# A nanobody against a clostridial ATP-cone domain

Picture a phenylalanine on a helix, with several nanobody side chains gathered around its ring. It belongs to our target, an ATP-cone domain-containing protein from Clostridium. Every structure and outcome we discuss is a model's prediction, and experiments might tell a different story.

Here is the target: MNVIKKDGSIQNLNIEKIQTSIINASNDINFSLNSSDIKDISNEIITVLNKIRKDNTSTYELVGITIKSLIKLGFRDIAKSYFSHNLI

And here is the starting nanobody: QVQLVESGGGLVQAGGSLRLSCAASGSTSSIAQQGWYRQAPGKQRELVAVINEFGLTAYADSVEGRSTISSDNAKNTVYLQLSSLKPEDTAVYYCNALKLSPDPDGQFTPYWGQGTQVTVSS

Numbering runs sequentially along each chain, with no antibody scheme. That ring is the target's Phe83, met by the nanobody's Gln33 from CDR1 and Val50, Asn52, Leu56 and Ala58 from CDR2. CDR3 reaches the target's Tyr60 and the strand at Ser58. All mutations are in the nanobody, and we compare each mutant with the working design, the best so far.

## Leucine 56 to isoleucine, phenylalanine 108 to valine

This mutant comes out far behind in the prediction. Leu56 lies against target Arg76, Ala79, Lys80 and Phe83, and Phe108, in CDR3, against target Tyr60 and Ile88. With one reshaped and the other shrunk, the model cannot place the nanobody reliably.

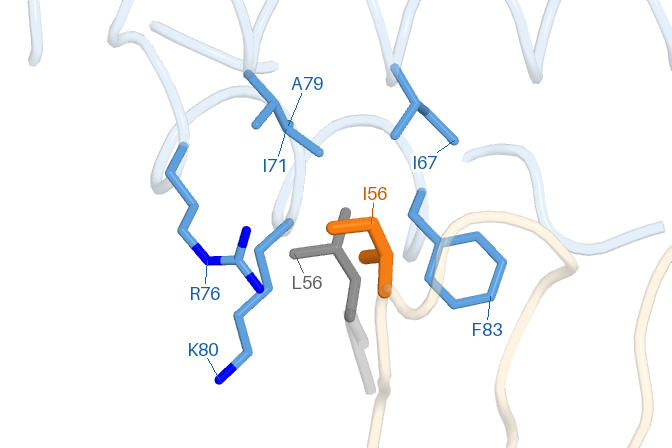
Leucine 56 to isoleucine near Ala79, Lys80 and Phe83, with the old side chain gray, the new orange and target residues blue. Throughout, dashed lines are the polar contacts of just the one model drawn; the description keeps to bonds found in a majority of the models.

## Asparagine 52 to serine, alanine 58 to isoleucine

The prediction puts this pair well behind, with an uncertain pose. Both original residues touch target Phe83, and Ala58 also meets Ser84. Serine may reach too little, or isoleucine may crowd the helix.

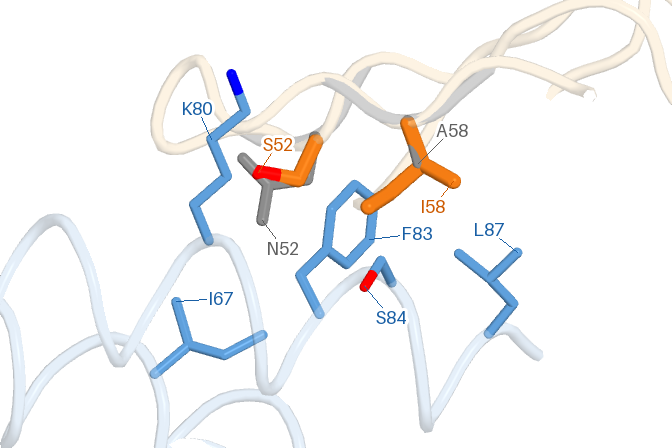
Serine 52 and isoleucine 58, overlaid on the earlier pose near target Phe83 and Ser84.

## Glycine 55 to alanine, phenylalanine 108 to tyrosine

Here the mutant comes out ahead in the prediction and becomes the working design. CDR2 position 55 only grazes target Arg76, before and after. Tyr108 keeps a ring against target Tyr60 but gives up Ile88, so the contacts don't explain the gain.

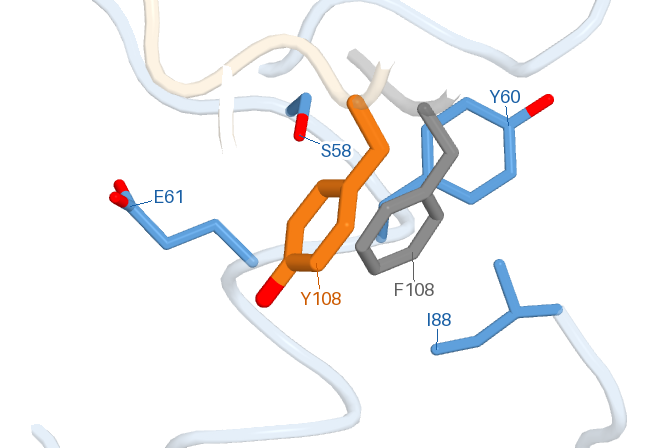
Phenylalanine 108 to tyrosine, near target Ser58, Tyr60 and Ile88.

## Glutamine 33 to tyrosine, proline 104 to alanine

This combination falls far behind in the prediction, without a trustworthy pose. Gln33 rests on target Phe83, while the backbone of Pro104 hydrogen-bonds to target Arg53. Losing proline may loosen CDR3, but we cannot separate the two mutations.

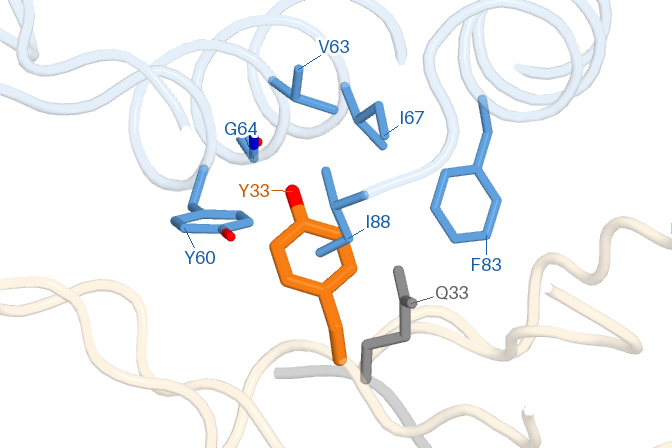
Glutamine 33 to tyrosine, near target Tyr60, Gly64 and Phe83.

## Leucine 56 to arginine, threonine 57 to isoleucine, glycine 106 to aspartate

The triple mutant lands far behind, and its predicted placement is unreliable. Arginine brings positive charge toward target Arg76 and Lys80, and aspartate may strain CDR3 where Gly106's backbone bonds to target Ser58. Thr57 has little contact to lose.

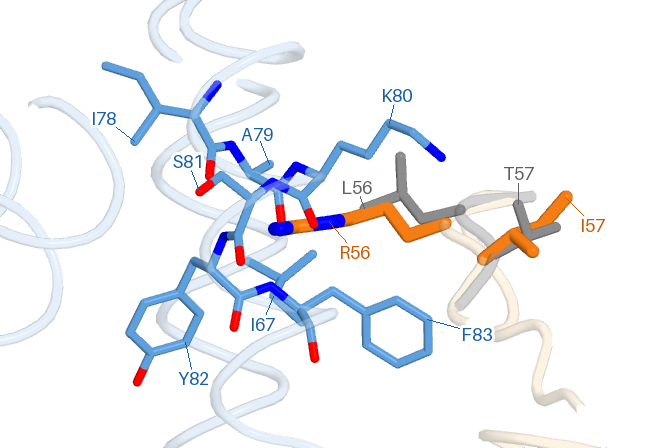
Arginine 56 and isoleucine 57, overlaid on the earlier pose near target Lys80 and Phe83.

## Glutamine 33 to tyrosine, proline 102 to lysine, glutamine 107 to leucine

In the prediction this mutant comes out ahead, and we carry all three mutations forward. Tyr33 spans target Tyr60, Phe83 and Ile88 and hydrogen-bonds to the backbone of Tyr60 and Gly64, a good use of a ring with a polar tip. In CDR3, Leu107 settles onto target Ile4, Thr57 and Ser58, where glutamine made only glancing contact. Position 102 has no lasting contact either way.

Neighbors adjust too. Leu98 trades target Ile88 for Tyr60, Leu100 gains Tyr60 and Glu61, and Leu56 and Ala58 release Arg76 and Ser84, respectively. Credit stays with the set, though Tyr33's presence here casts suspicion on the earlier loss of Pro104.

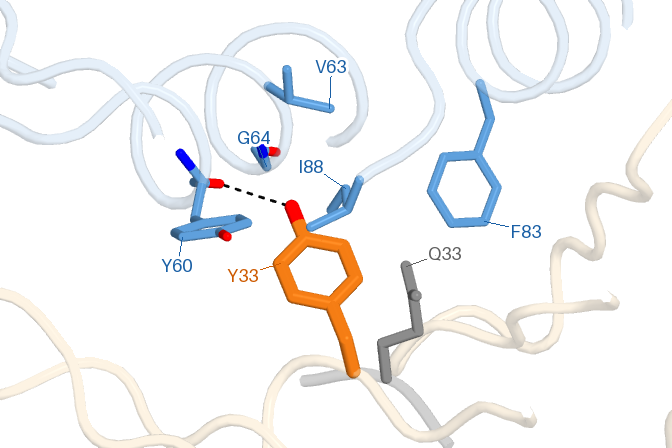
Glutamine 33 to tyrosine, among target Tyr60, Gly64, Phe83 and Ile88.

## Leucine 100 to phenylalanine, leucine 107 to glycine

These two put the mutant far behind in the prediction. Phe100 keeps target Glu61 but loses Tyr60. Gly107, with no side chain to lay across target Ile4, Thr57 and Ser58, merely brushes Arg53 and Ser58. Both losses plausibly matter.

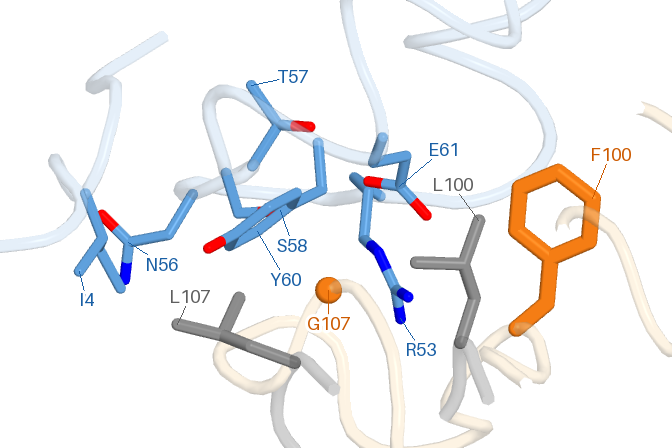
Phenylalanine 100 and glycine 107, near target Ile4, Ser58, Tyr60 and Glu61.

## Serine 30 to glycine, tyrosine 108 to phenylalanine

The predicted result is far behind, with no dependable pose. Ser30, in CDR1, has no stable contact, while Tyr108 now lies on target Ser58 and Tyr60. The missing hydroxyl or a floppier CDR1 could be responsible, though the starting design finds a pose with Phe108.

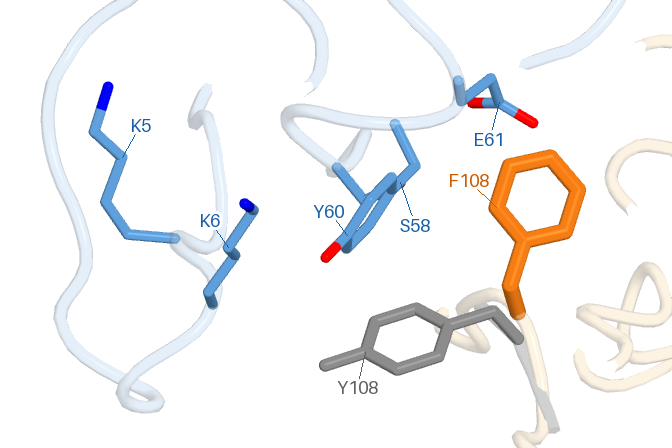
Tyrosine 108 to phenylalanine, near target Ser58 and Tyr60.

## Isoleucine 31 to alanine, proline 110 to aspartate

This pair comes out ahead in the prediction, giving us a new working design. Neither position, in CDR1 and CDR3 respectively, holds a contact before or after. Any effect is presumably indirect, perhaps through loop shape.

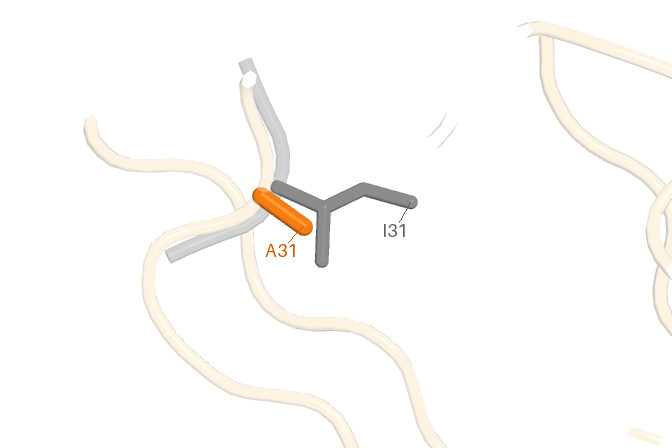
Isoleucine 31 to alanine, with no target residue close enough to draw.

## Leucine 98 to glycine, leucine 100 to methionine

The prediction leaves this mutant far behind. Both leucines cover target Tyr60, and neither replacement stays in contact with the target. The pose shifts, and Tyr33 loses its Tyr60 packing and both hydrogen bonds, suggesting that the leucines help seat it.

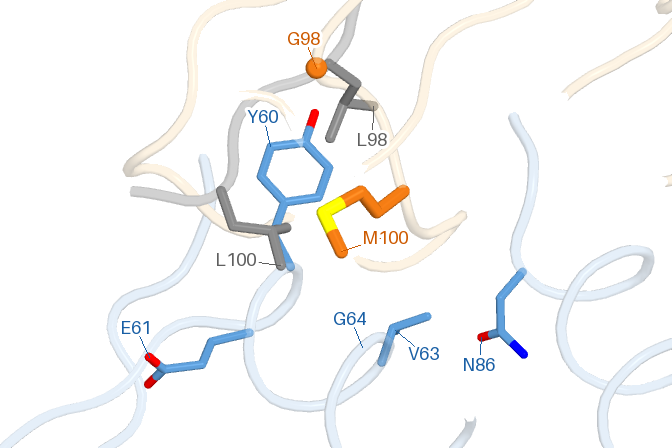
Glycine 98 and methionine 100 near target Tyr60 and Glu61, with the old binder overlaid on the new pose.

## Tyrosine 33 to leucine, leucine 107 to lysine

Far behind is where the prediction puts this one, and the pose is uncertain. Leucine cannot supply Tyr33's hydrogen bonds, and lysine brings charge to the patch at target Ile4.

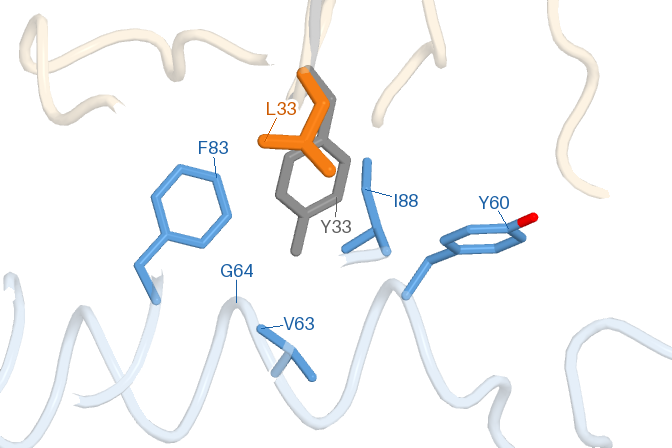
Tyrosine 33 to leucine, overlaid on the earlier pose near target Tyr60 and Phe83.

## Valine 50 to threonine, leucine 56 to glutamine

The mutant trails badly in the prediction, with no convincing placement. Val50 touches target Phe83 and Ile88, and Leu56 touches Ala79, Lys80 and Phe83. Both replacements add polar groups, which probably suit this greasy surface poorly.

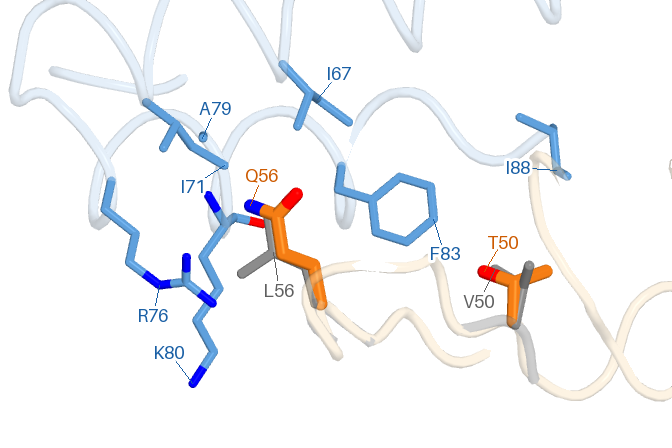
Threonine 50 and glutamine 56, overlaid on the earlier pose near target Phe83 and Ile88.

## Valine 50 to methionine, leucine 56 to glutamate

Again the mutant comes out far behind in the prediction, its pose unresolved. Glutamate might pair with target Lys80, but it gives up leucine's nonpolar fit, and methionine may be too long beside Phe83.

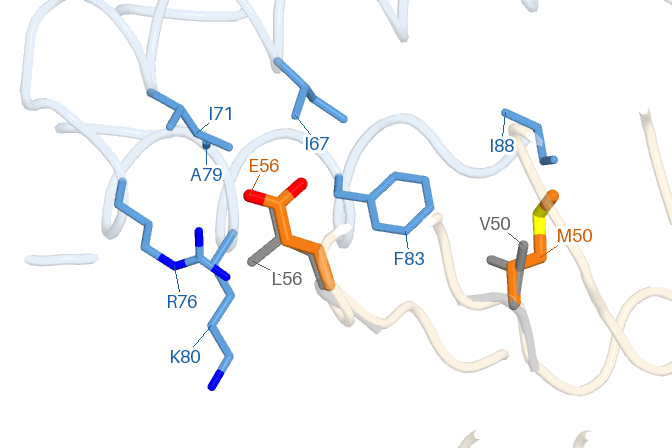
Methionine 50 and glutamate 56, overlaid on the earlier pose near target Lys80 and Phe83.

## Leucine 56 to alanine, aspartate 103 to glutamate

We see a large predicted drop and no reliable pose. Alanine removes most of the side chain that meets target Phe83. Asp103, in CDR3, bonds to target Arg53 through its backbone, which glutamate could also do, so suspicion leans toward position 56.

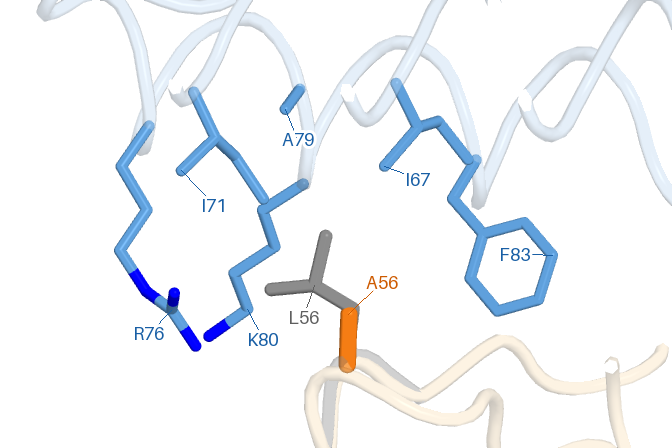
Leucine 56 to alanine, overlaid on the earlier pose near target Ala79, Lys80 and Phe83.

## Tyrosine 33 to glutamine, threonine 57 to leucine

This mutant finishes far behind in the prediction. Gln33 loses tyrosine's hydrogen bonds and only skims target Phe83 and Ile88, while position 57 stays peripheral. Contacts rearrange elsewhere, including a new bond from framework Tyr37 to the backbone of target Ile88, but apparently don't compensate.

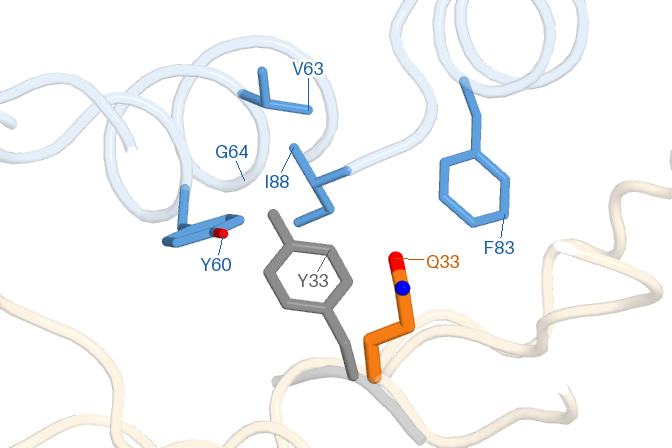
Tyrosine 33 to glutamine, near target Tyr60, Phe83 and Ile88.

## Tyrosine 33 to asparagine, leucine 98 to valine, serine 101 to alanine

Together these come out far behind in the prediction. Val98 still meets target Tyr60, and Ala101 keeps its backbone bond to target Arg53. Asn33 hardly reaches Tyr60 or Phe83, making the missing tyrosine the likeliest cause.

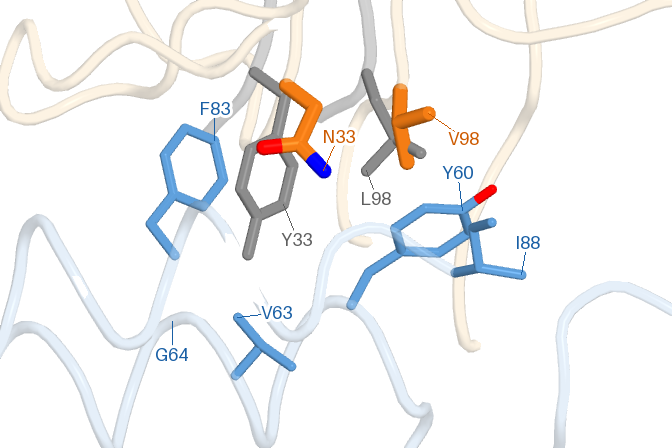
Asparagine 33 and valine 98, near target Tyr60 and Phe83.

## Phenylalanine 54 to aspartate, tyrosine 108 to proline

The prediction places this mutant far behind. Phe54, in CDR2, lies across target Ile67, Lys68 and Ile71, with its backbone bonded to Arg76. Asp54 keeps only the Ile71 packing, though both it and the nanobody's Glu53 form salt bridges with Lys68. Pro108 keeps target Ser58 but loses Tyr60. The new charge pairs seem unable to replace two rings.

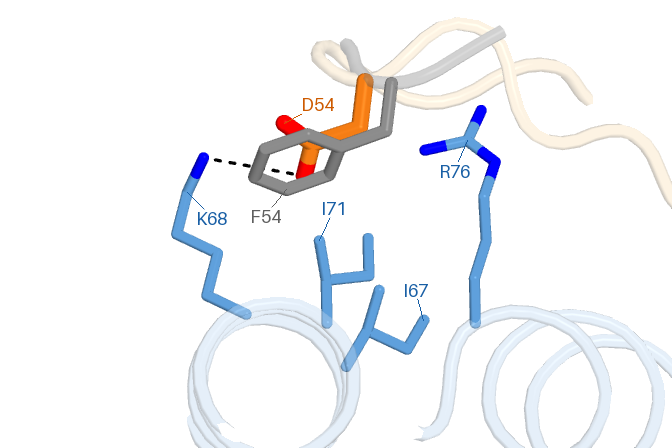
Phenylalanine 54 to aspartate, near target Ile67, Lys68 and Ile71.

## Leucine 56 to valine, tyrosine 108 to valine

With two valines, the mutant comes out far behind in the prediction and lacks a credible pose. Valine is nonpolar, but it may be too short to reach target Phe83 from position 56 or Tyr60 from position 108.

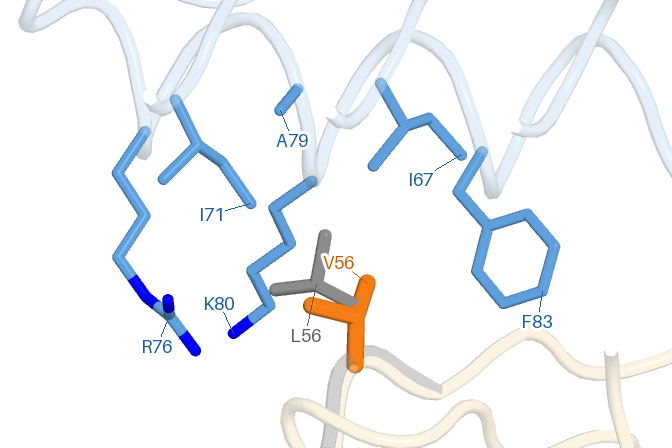
Leucine 56 to valine, overlaid on the earlier pose near target Ala79, Lys80 and Phe83.

## What this target wants

The best design carries Ala31, Tyr33, Ala55, Lys102, Leu107, Tyr108 and Asp110. It comes out far ahead of the start in the prediction, with a confidently modelled interface.

Its sequence is: QVQLVESGGGLVQAGGSLRLSCAASGSTSSAAYQGWYRQAPGKQRELVAVINEFALTAYADSVEGRSTISSDNAKNTVYLQLSSLKPEDTAVYYCNALKLSKDPDGLYTDYWGQGTQVTVSS

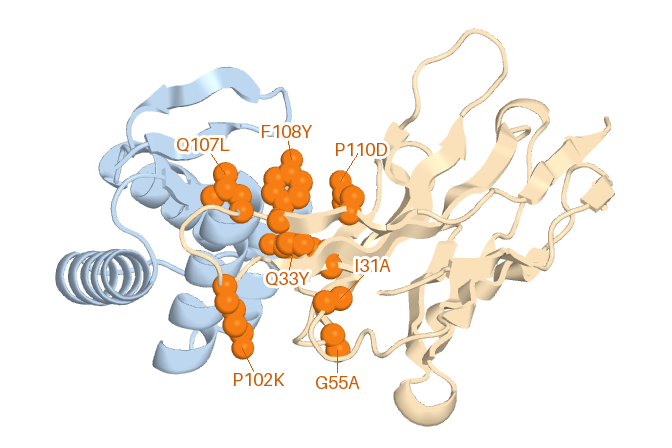
The final complex, with the target pale blue, the nanobody pale orange and the mutated side chains as orange spheres.

The predictions favor nonpolar cover for two target rings, Phe83 and Tyr60, with a tyrosine at nanobody position 33 spanning them and hydrogen-bonding to the helix backbone. On the Phe83 side, they favor compact Val50, Asn52 and Ala58 alongside Leu56, with Phe54 over the target's Ile67 and Ile71. On the Tyr60 side, they favor Leu98, Leu100 and Tyr108, with Leu107 on the target's strands and the CDR3 backbone free to bond with target Arg53.

Because the mutations come in groups, these preferences are inferences. Still, the predictions argue against replacing Leu56, shrinking Tyr33, stripping CDR3 leucines to glycine, or trading hydrophobic packing for charge, even where a salt bridge forms.